The target was an ImmA/IrrE family metallo-endopeptidase from Eubacteriales.

Target sequence: MRIPEKVKVLYKEYRISEQVNLHDEKGELFGQIHYLPQEIVLNADAAEEQKKATLVHEIVHALDEMYNIGLKEKQVEKLGTALYMLQKDNPGLFSE

Starting nanobody (the binder), numbered sequentially along the chain: QVQLVESGGGLVQAGGSLRLSCAASGRTDDIYGMGWFRQAPGKEREFVAVVIWSTGRTDYAHSVKGRFTISRDNAKNTVYLQMNSLKPEDTAVYYCAVKMPLNSYRLSYYWGQGTQVTVSS

A model of the two together, with the target as the first chain:
Amino acid sequence: MRIPEKVKVLYKEYRISEQVNLHDEKGELFGQIHYLPQEIVLNADAAEEQKKATLVHEIVHALDEMYNIGLKEKQVEKLGTALYMLQKDNPGLFSE
Amino acid sequence: QVQLVESGGGLVQAGGSLRLSCAASGRTDDIYGMGWFRQAPGKEREFVAVVIWSTGRTDYAHSVKGRFTISRDNAKNTVYLQMNSLKPEDTAVYYCAVKMPLNSYRLSYYWGQGTQVTVSS
């Protein structure tokens, strides 16, 4: 999988960018999603495979938001990991 | 558990140089970066420099840019801090730090015991 510049989740398009020293008030993060401005930010210091896994994690948050699923953070974490491994183990699953 | 062993501290005159070393052992597979913080008496611990393992990116506190150089030896899980043009205000305990995952979405620093650097005028 490659990290695109943007991803469309239902009607909304999220711009993907990278930032060094990505953090919030509690410390440094691997990634963030900002729903109103429609941004996904990845930690630029992470290894490439970690960035891809983090992107899938943030996409699960976007899916949860757009479809009003009501996932808890632990479910997002587990589902994100599972989906990342699924697409990695099955290249082309979501393409022709 | 990760263990950190610092060395290279000491007493030096202003304008002089020192080289600090820090070796990580134990749980080292998840190292994201290694670096240095310092703490002067009566002050809070402050960032000095970091090198990122995956990219080699370095970052420095403004107060040390151009005087200090961080480098790494990934094979030995070792980081070095070359400190040139030392000033009395560089006097502090210097702590090696390793940046590692805290969990699946956060990173944190783990600290060594520190090594004293004293710069006399």

All structures, and all gains, losses and neutral effects on binding, were computed rather than measured.

The first trial introduced Leu107Phe into CDR3 of the starting binder. Leu107 formed a backbone-to-backbone hydrogen bond with target Glu28 and packed against Glu28 and Phe30. Were the binder to take on this mutation, the predicted result would be a loss of binding. The variant could not be placed reliably on the target, perhaps because a rigid aromatic ring fitted poorly where the branched leucine had sat. The starting design remained the parent.

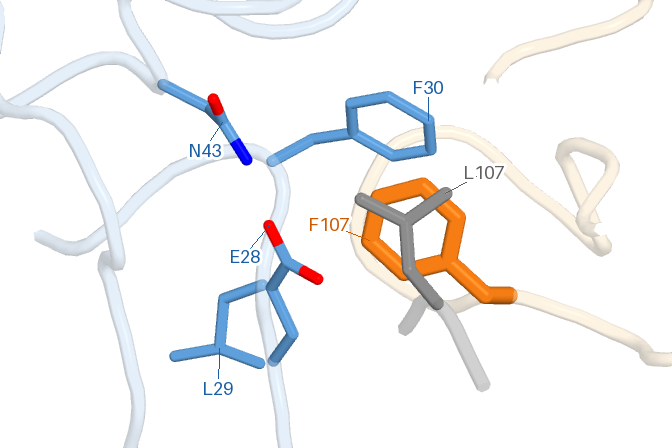
Binder mutation Leu107Phe near target Glu28 and Phe30, with the old side chain in gray, the new one in orange and target residues in blue. Each close-up shows one of several predicted models, with close polar atoms joined by dashes; the text counts only contacts that most of the models share.

Trial 2 combined Tyr32His in CDR1, Asp59His in CDR2, and Ser104Asn and Tyr105Ser in CDR3. On the target, Tyr32 lay against Phe30 and Ala46, Asp59 grazed Asn21, Ser104 hydrogen-bonded to Glu77, and Tyr105 paired its backbone with that of Phe30. Together, the mutations lowered predicted affinity and were discarded. No dependable binding mode emerged, and the loss could not be assigned to any one change.

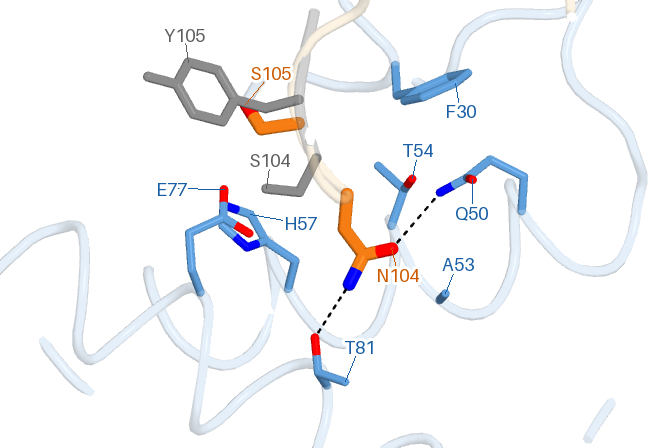
Binder mutations Ser104Asn and Tyr105Ser near target Phe30, His57 and Glu77.

Trial 3 tested Tyr32Arg, Ile52Arg, Tyr105Met and Arg106Trp. Besides the contacts of Tyr32 and Tyr105 with target Phe30, this involved CDR2 residue Ile52, which rested on target Asp45, and Arg106, which formed a salt bridge with target Asp24 and lay along Lys26 and Leu29. The computed verdict was much worsened binding, and the parent was retained. The variant's position on the target was uncertain. Tryptophan could not have preserved the salt bridge, although the other mutations may also have contributed.

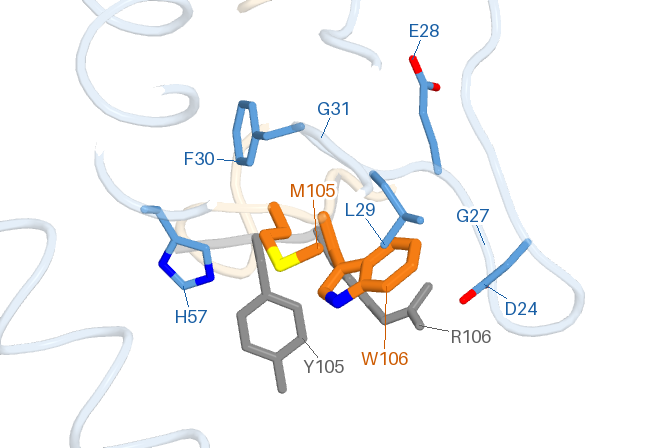
Binder mutations Arg106Trp and Tyr105Met, laid onto the parent's pose, near target Asp24, Leu29, Phe30 and His57.

Trial 4 made the single mutation Tyr105Gly, at the residue whose backbone bonded to target Phe30. Under this mutation, predicted binding was far worse, and it was not kept. The complex could not be modelled with confidence. Glycine can form the same backbone bond, so its greater flexibility may have loosened the stretch of CDR3 that had to align with the target.

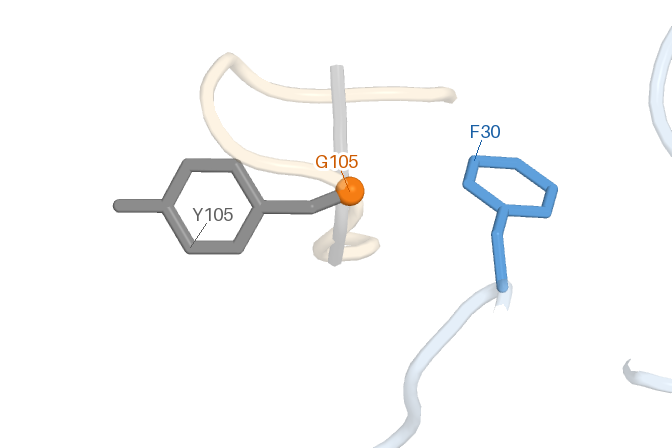
Binder mutation Tyr105Gly beside target Phe30.

Trial 5 introduced Ser54Val in CDR2, where the serine hydrogen-bonded to the backbone of target Asp45 and touched Ala47. Upon mutation, the complex was predicted to form more readily, and this variant became the parent. Val54 gave up the hydrogen bond but still packed against Ala47. A nonpolar side chain probably suited the alanine methyl group better, while an exposed hydrogen bond competing with water may have been worth little.

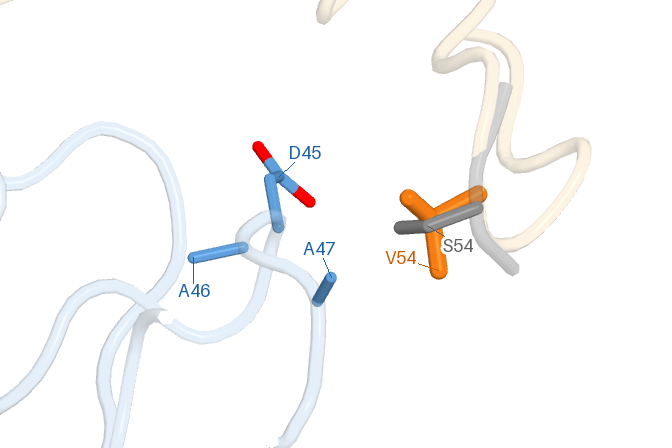
Binder mutation Ser54Val beside target Asp45, Ala46 and Ala47.

Trial 6 tested Leu107Gly, removing the side chain that lay against target Glu28 and Phe30. Were the binder to adopt it, a large loss of binding would be expected, so Leu107 stayed. No reliable pose was obtained. Glycine presumably sacrificed both hydrophobic packing and backbone restraint. Together with the phenylalanine result, this suggested that the site required a side chain of about leucine's size and shape.

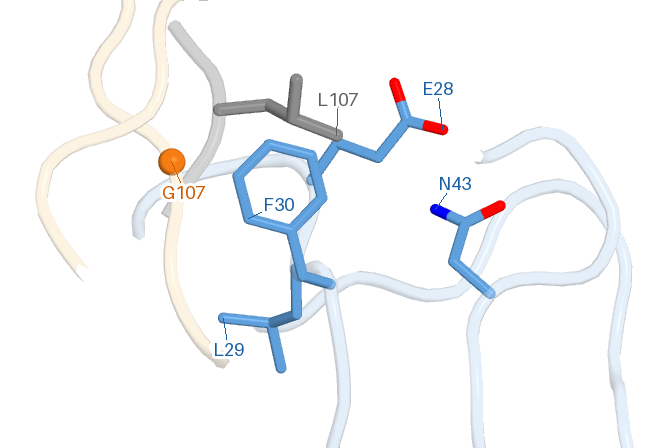
Binder mutation Leu107Gly near target Glu28, Leu29 and Phe30.

Trial 7 introduced Tyr105Ala. In the current parent, Tyr105 packed against the target's helical residues Glu73 and Glu77, in addition to its backbone bond with Phe30. The mutation left predicted affinity essentially unchanged and was not carried forward. Ala105 lost the helix contacts but kept the backbone bond. The contrast with glycine implied that backbone geometry mattered more here than the aromatic ring.

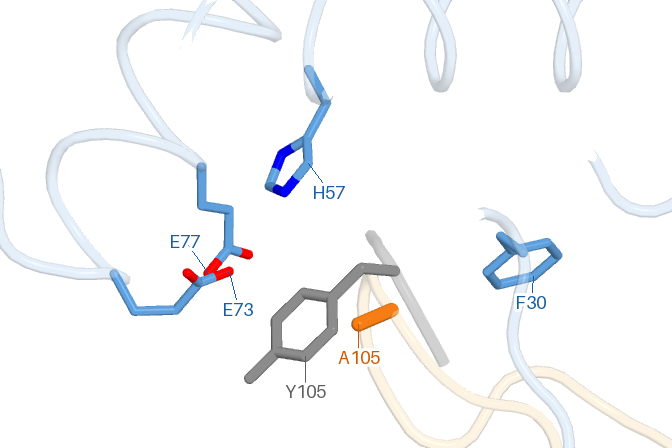
Binder mutation Tyr105Ala near target Phe30, Glu73 and Glu77.

Trial 8 made Pro101Trp in CDR3, where the proline ring sat against target Phe30. The verdict from the calculation was severely worsened binding, and the proline was retained. The variant had no well-defined position on the target. Tryptophan may have been too bulky for the space beside Phe30, and removing proline may also have relaxed the shape of the loop.

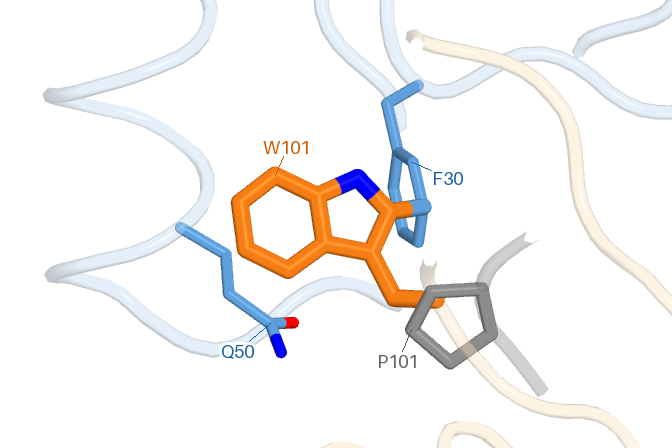
Binder mutation Pro101Trp near target Phe30 and Gln50.

Trial 9 combined Asp29Phe, Val54Arg, Thr55Ser and Tyr105Arg. Asp29, in CDR1, had no persistent target contact. Val54 packed against target Ala47, Thr55 brushed Ala44, and Tyr105 engaged Phe30, Glu73 and Glu77. Under these mutations, modelled binding was worse, and the parent stood. Phe29 and Ser55 made no steady contact, and Arg54 still lay against Ala47. Arg105 kept the backbone bond, packed against target His57 and formed salt bridges with Glu58 and Glu73. The contacts did not explain the loss, but added charge pairs evidently did not guarantee a predicted gain.

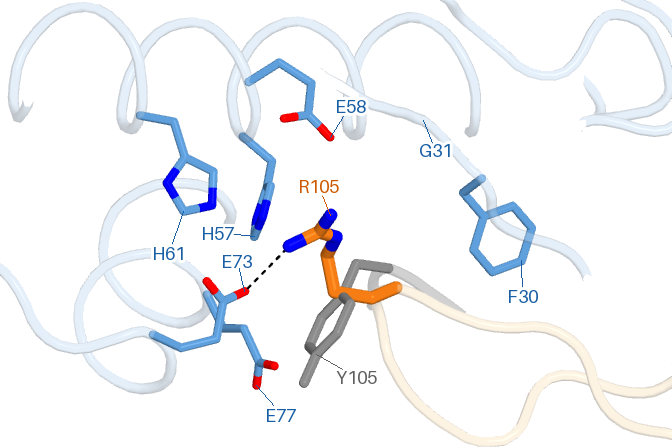
Binder mutation Tyr105Arg near target Phe30, His57, Glu58 and Glu73.

Trial 10 tested Val54Tyr, enlarging the residue that rested on target Ala47. Upon this change, the complex was predicted to form about as readily, and valine was kept. Tyr54 packed against the same alanine and found no new partner. The site appeared open enough to accept a large ring, with nonpolar contact mattering more than size.

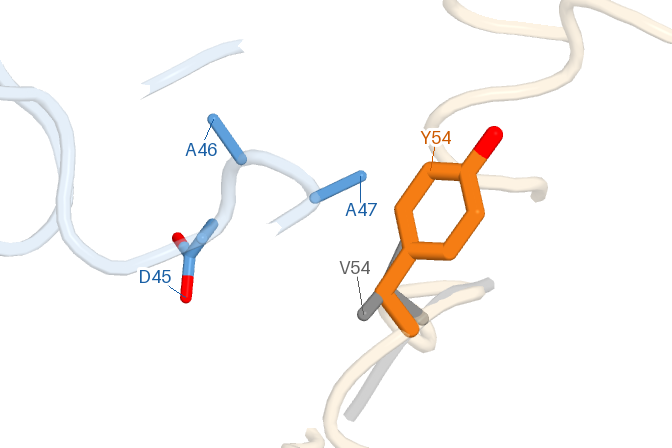
Binder mutation Val54Tyr beside target Asp45, Ala46 and Ala47.

Trial 11 combined Tyr32Phe, Trp53Phe, Ser104Pro and Tyr105Pro. Tyr32 lay against target Phe30 and Ala46, while Trp53 in CDR2 had no lasting contact. Ser104 bonded to target Glu77, and Tyr105 to the Phe30 backbone. Were the binder to take on all four, the computed result would be a large loss of binding, and the set was discarded. No trustworthy pose was found. Proline lacks an amide hydrogen and restricts the backbone, so consecutive prolines may have disrupted the pairing with Phe30, although no mutation was isolated.

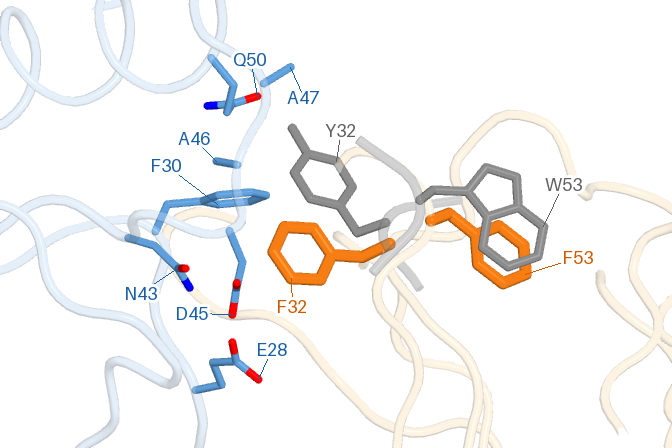
Binder mutations Tyr32Phe and Trp53Phe near target Phe30, Asp45 and Ala46.

Trial 12 made Val54Ser, Thr55Ser, Met100Leu and Ser104Pro. Val54 packed against target Ala47, Thr55 lightly touched Ala44, Ser104 bonded to Glu77, and Met100 in CDR3 had no regular partner. The combination reduced predicted affinity and was not adopted. Ser54 only skimmed target residues Asp45 to Ala47, and Ser55 and Leu100 made no stable contact. Pro104 lost the Glu77 bond and merely grazed target Phe30 and Gln50. Binder Tyr32 gained hydrogen bonds to target Asn43 and the Ala46 backbone, along with packing on Asp45, but these apparently did not compensate.

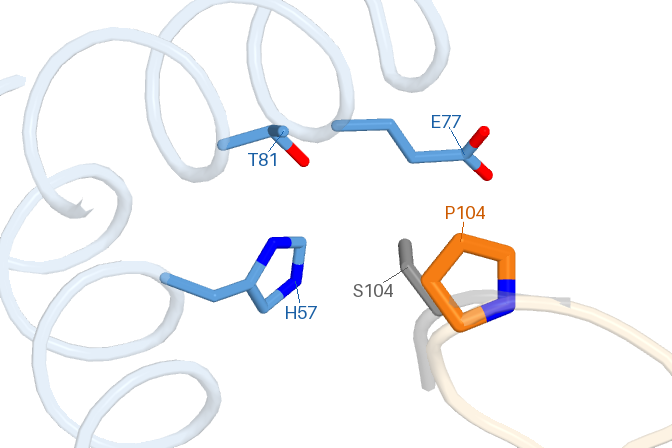
Binder mutation Ser104Pro near target His57, Glu77 and Thr81.

Trial 13 tested Val54Ser, Arg57Ile, Lys99Arg and Leu107Phe. Val54 rested on target Ala47, and Leu107 on Glu28 and Phe30. Arg57 in CDR2 packed against target Val20 and formed a salt bridge with Asp45, while Lys99 in CDR3 formed one with Glu28. The modelled verdict was sharply worsened binding, leaving the parent in place. The binding mode was unresolved. The set included the previously unfavorable Leu107Phe, reversed Ser54Val and removed the charge at position 57, so several causes were plausible.

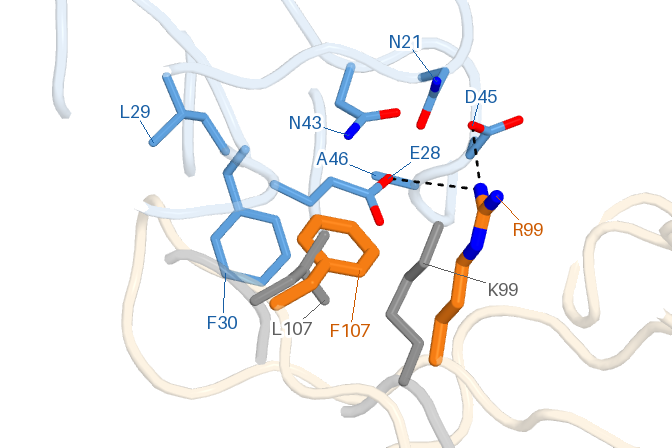
Binder mutations Leu107Phe and Lys99Arg near target Glu28, Phe30 and Asp45.

Trial 14 introduced Tyr32Phe alone, removing the hydroxyl from the ring that lay against target Phe30 and Ala46. Under this mutation, predicted binding was better, and the variant became the parent. Phe32 kept that packing and also lay against target Asp45. Without a hydroxyl to desolvate, the ring may have settled more easily into this partly nonpolar site. The predicted loss in trial 11 therefore probably arose from the accompanying mutations.

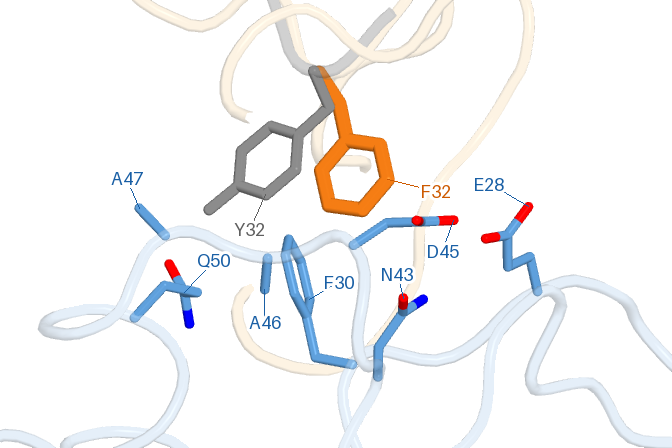
Binder mutation Tyr32Phe near target Phe30, Asn43, Asp45 and Ala46.

Trial 15 made Tyr109Trp at a CDR3 position with no persistent target contact. Upon substitution, the complex was expected to form about as readily as before, and the parent was unchanged. Trp109 likewise did not engage the target, consistent with a position outside the interface.

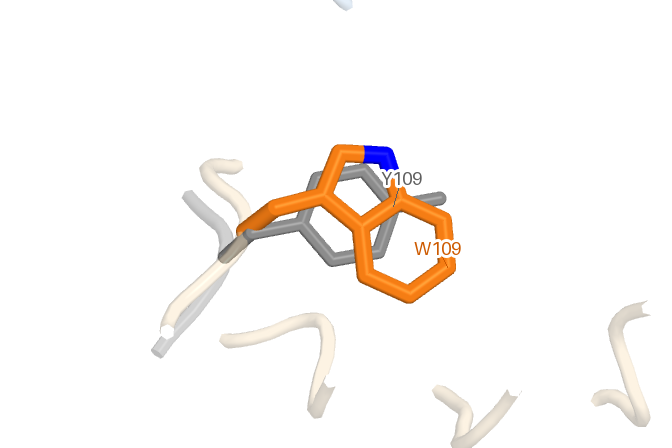
Binder mutation Tyr109Trp, with no target residue close enough to be drawn.

Trial 16 combined Ile52Arg, Thr55Tyr, Ser108Ala and Tyr109Trp. Ile52 packed against target Asp45, which Thr55 only brushed in this parent, and neither Ser108 nor Tyr109 made steady contact. Were the binder to take on this set, the predicted result would be improved binding, and all four mutations were carried forward. Arg52 formed salt bridges with target Glu28 and Asp45 and a hydrogen bond with Asn21. Tyr55 packed against Asp45 and hydrogen-bonded to the Ala46 backbone. Elsewhere, binder Phe32 gained packing on target Asn43, and binder Arg57 a hydrogen bond to Asn21. Ala108 and Trp109 stayed out of contact. The CDR2 changes were thus the likelier cause, with arginine complementing an acidic patch, but neither was tested alone.

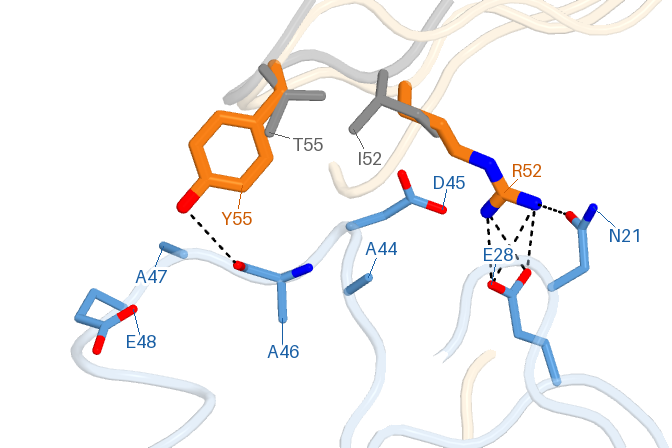
Binder mutations Ile52Arg and Thr55Tyr near target Asn21, Glu28, Asp45 and Ala46.

Trial 17 tested Arg57His. The arginine packed against target Val20, hydrogen-bonded to Asn21 and formed a salt bridge with Asp45. The mutation lowered computed affinity and was not retained. His57 of the binder kept only a marginal contact with Asp45. Being shorter and mostly uncharged at neutral pH, histidine probably could replace neither the reach nor the charge of arginine.

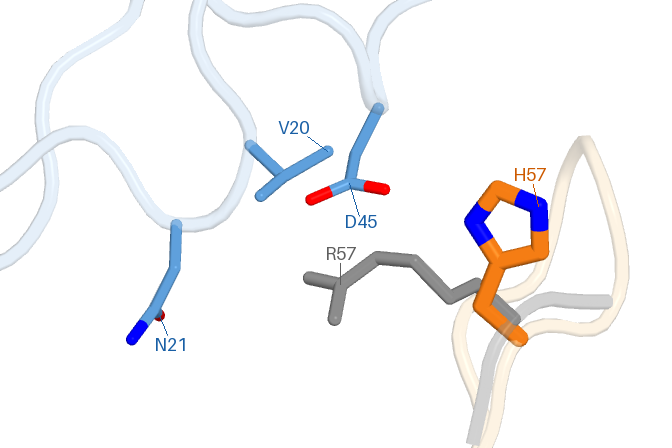
Binder mutation Arg57His near target Val20, Asn21 and Asp45.

The best design overall came from trial 16 and carried Tyr32Phe, Ile52Arg, Ser54Val, Thr55Tyr, Ser108Ala and Tyr109Trp. It was predicted to bind far better than the starting nanobody, through a confidently modelled interface.

Final sequence: QVQLVESGGGLVQAGGSLRLSCAASGRTDDIFGMGWFRQAPGKEREFVAVVRWVYGRTDYAHSVKGRFTISRDNAKNTVYLQMNSLKPEDTAVYYCAVKMPLNSYRLAWYWGQGTQVTVSS

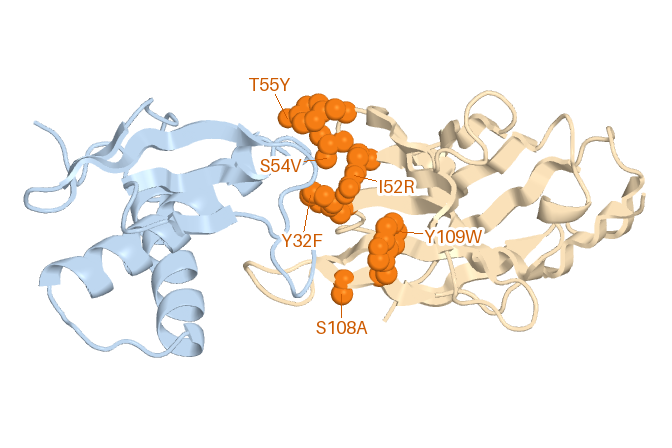
The final complex, with the target in pale blue, the binder in pale orange and side chains that differ from the start as orange spheres.

Overall, the predictions favored a binder whose CDR3 paired its backbone with the target loop at Glu28 and Phe30, through positions 107 and 105, and surrounded Phe30 with Phe32, Pro101 and Leu107. Position 105 tolerated alanine in place of tyrosine, whereas position 107 appeared to need a medium-sized aliphatic side chain. Positive charges matched the target's acidic loop residues: binder Arg52 with Glu28 and Asp45, Arg57 with Asp45, Lys99 with Glu28, and Arg106 with Asp24. Of these, only Arg57 was probed alone. Target Ala47 favored valine or tyrosine over serine at binder position 54, while binder Tyr55 reached the Ala46 backbone and Ser104 bonded to Glu77, both without isolated evidence of benefit. The predictions argued against glycine at 105 or 107, phenylalanine at 107, tryptophan at 101 and histidine at 57 and, less directly, against proline at 104 or 105.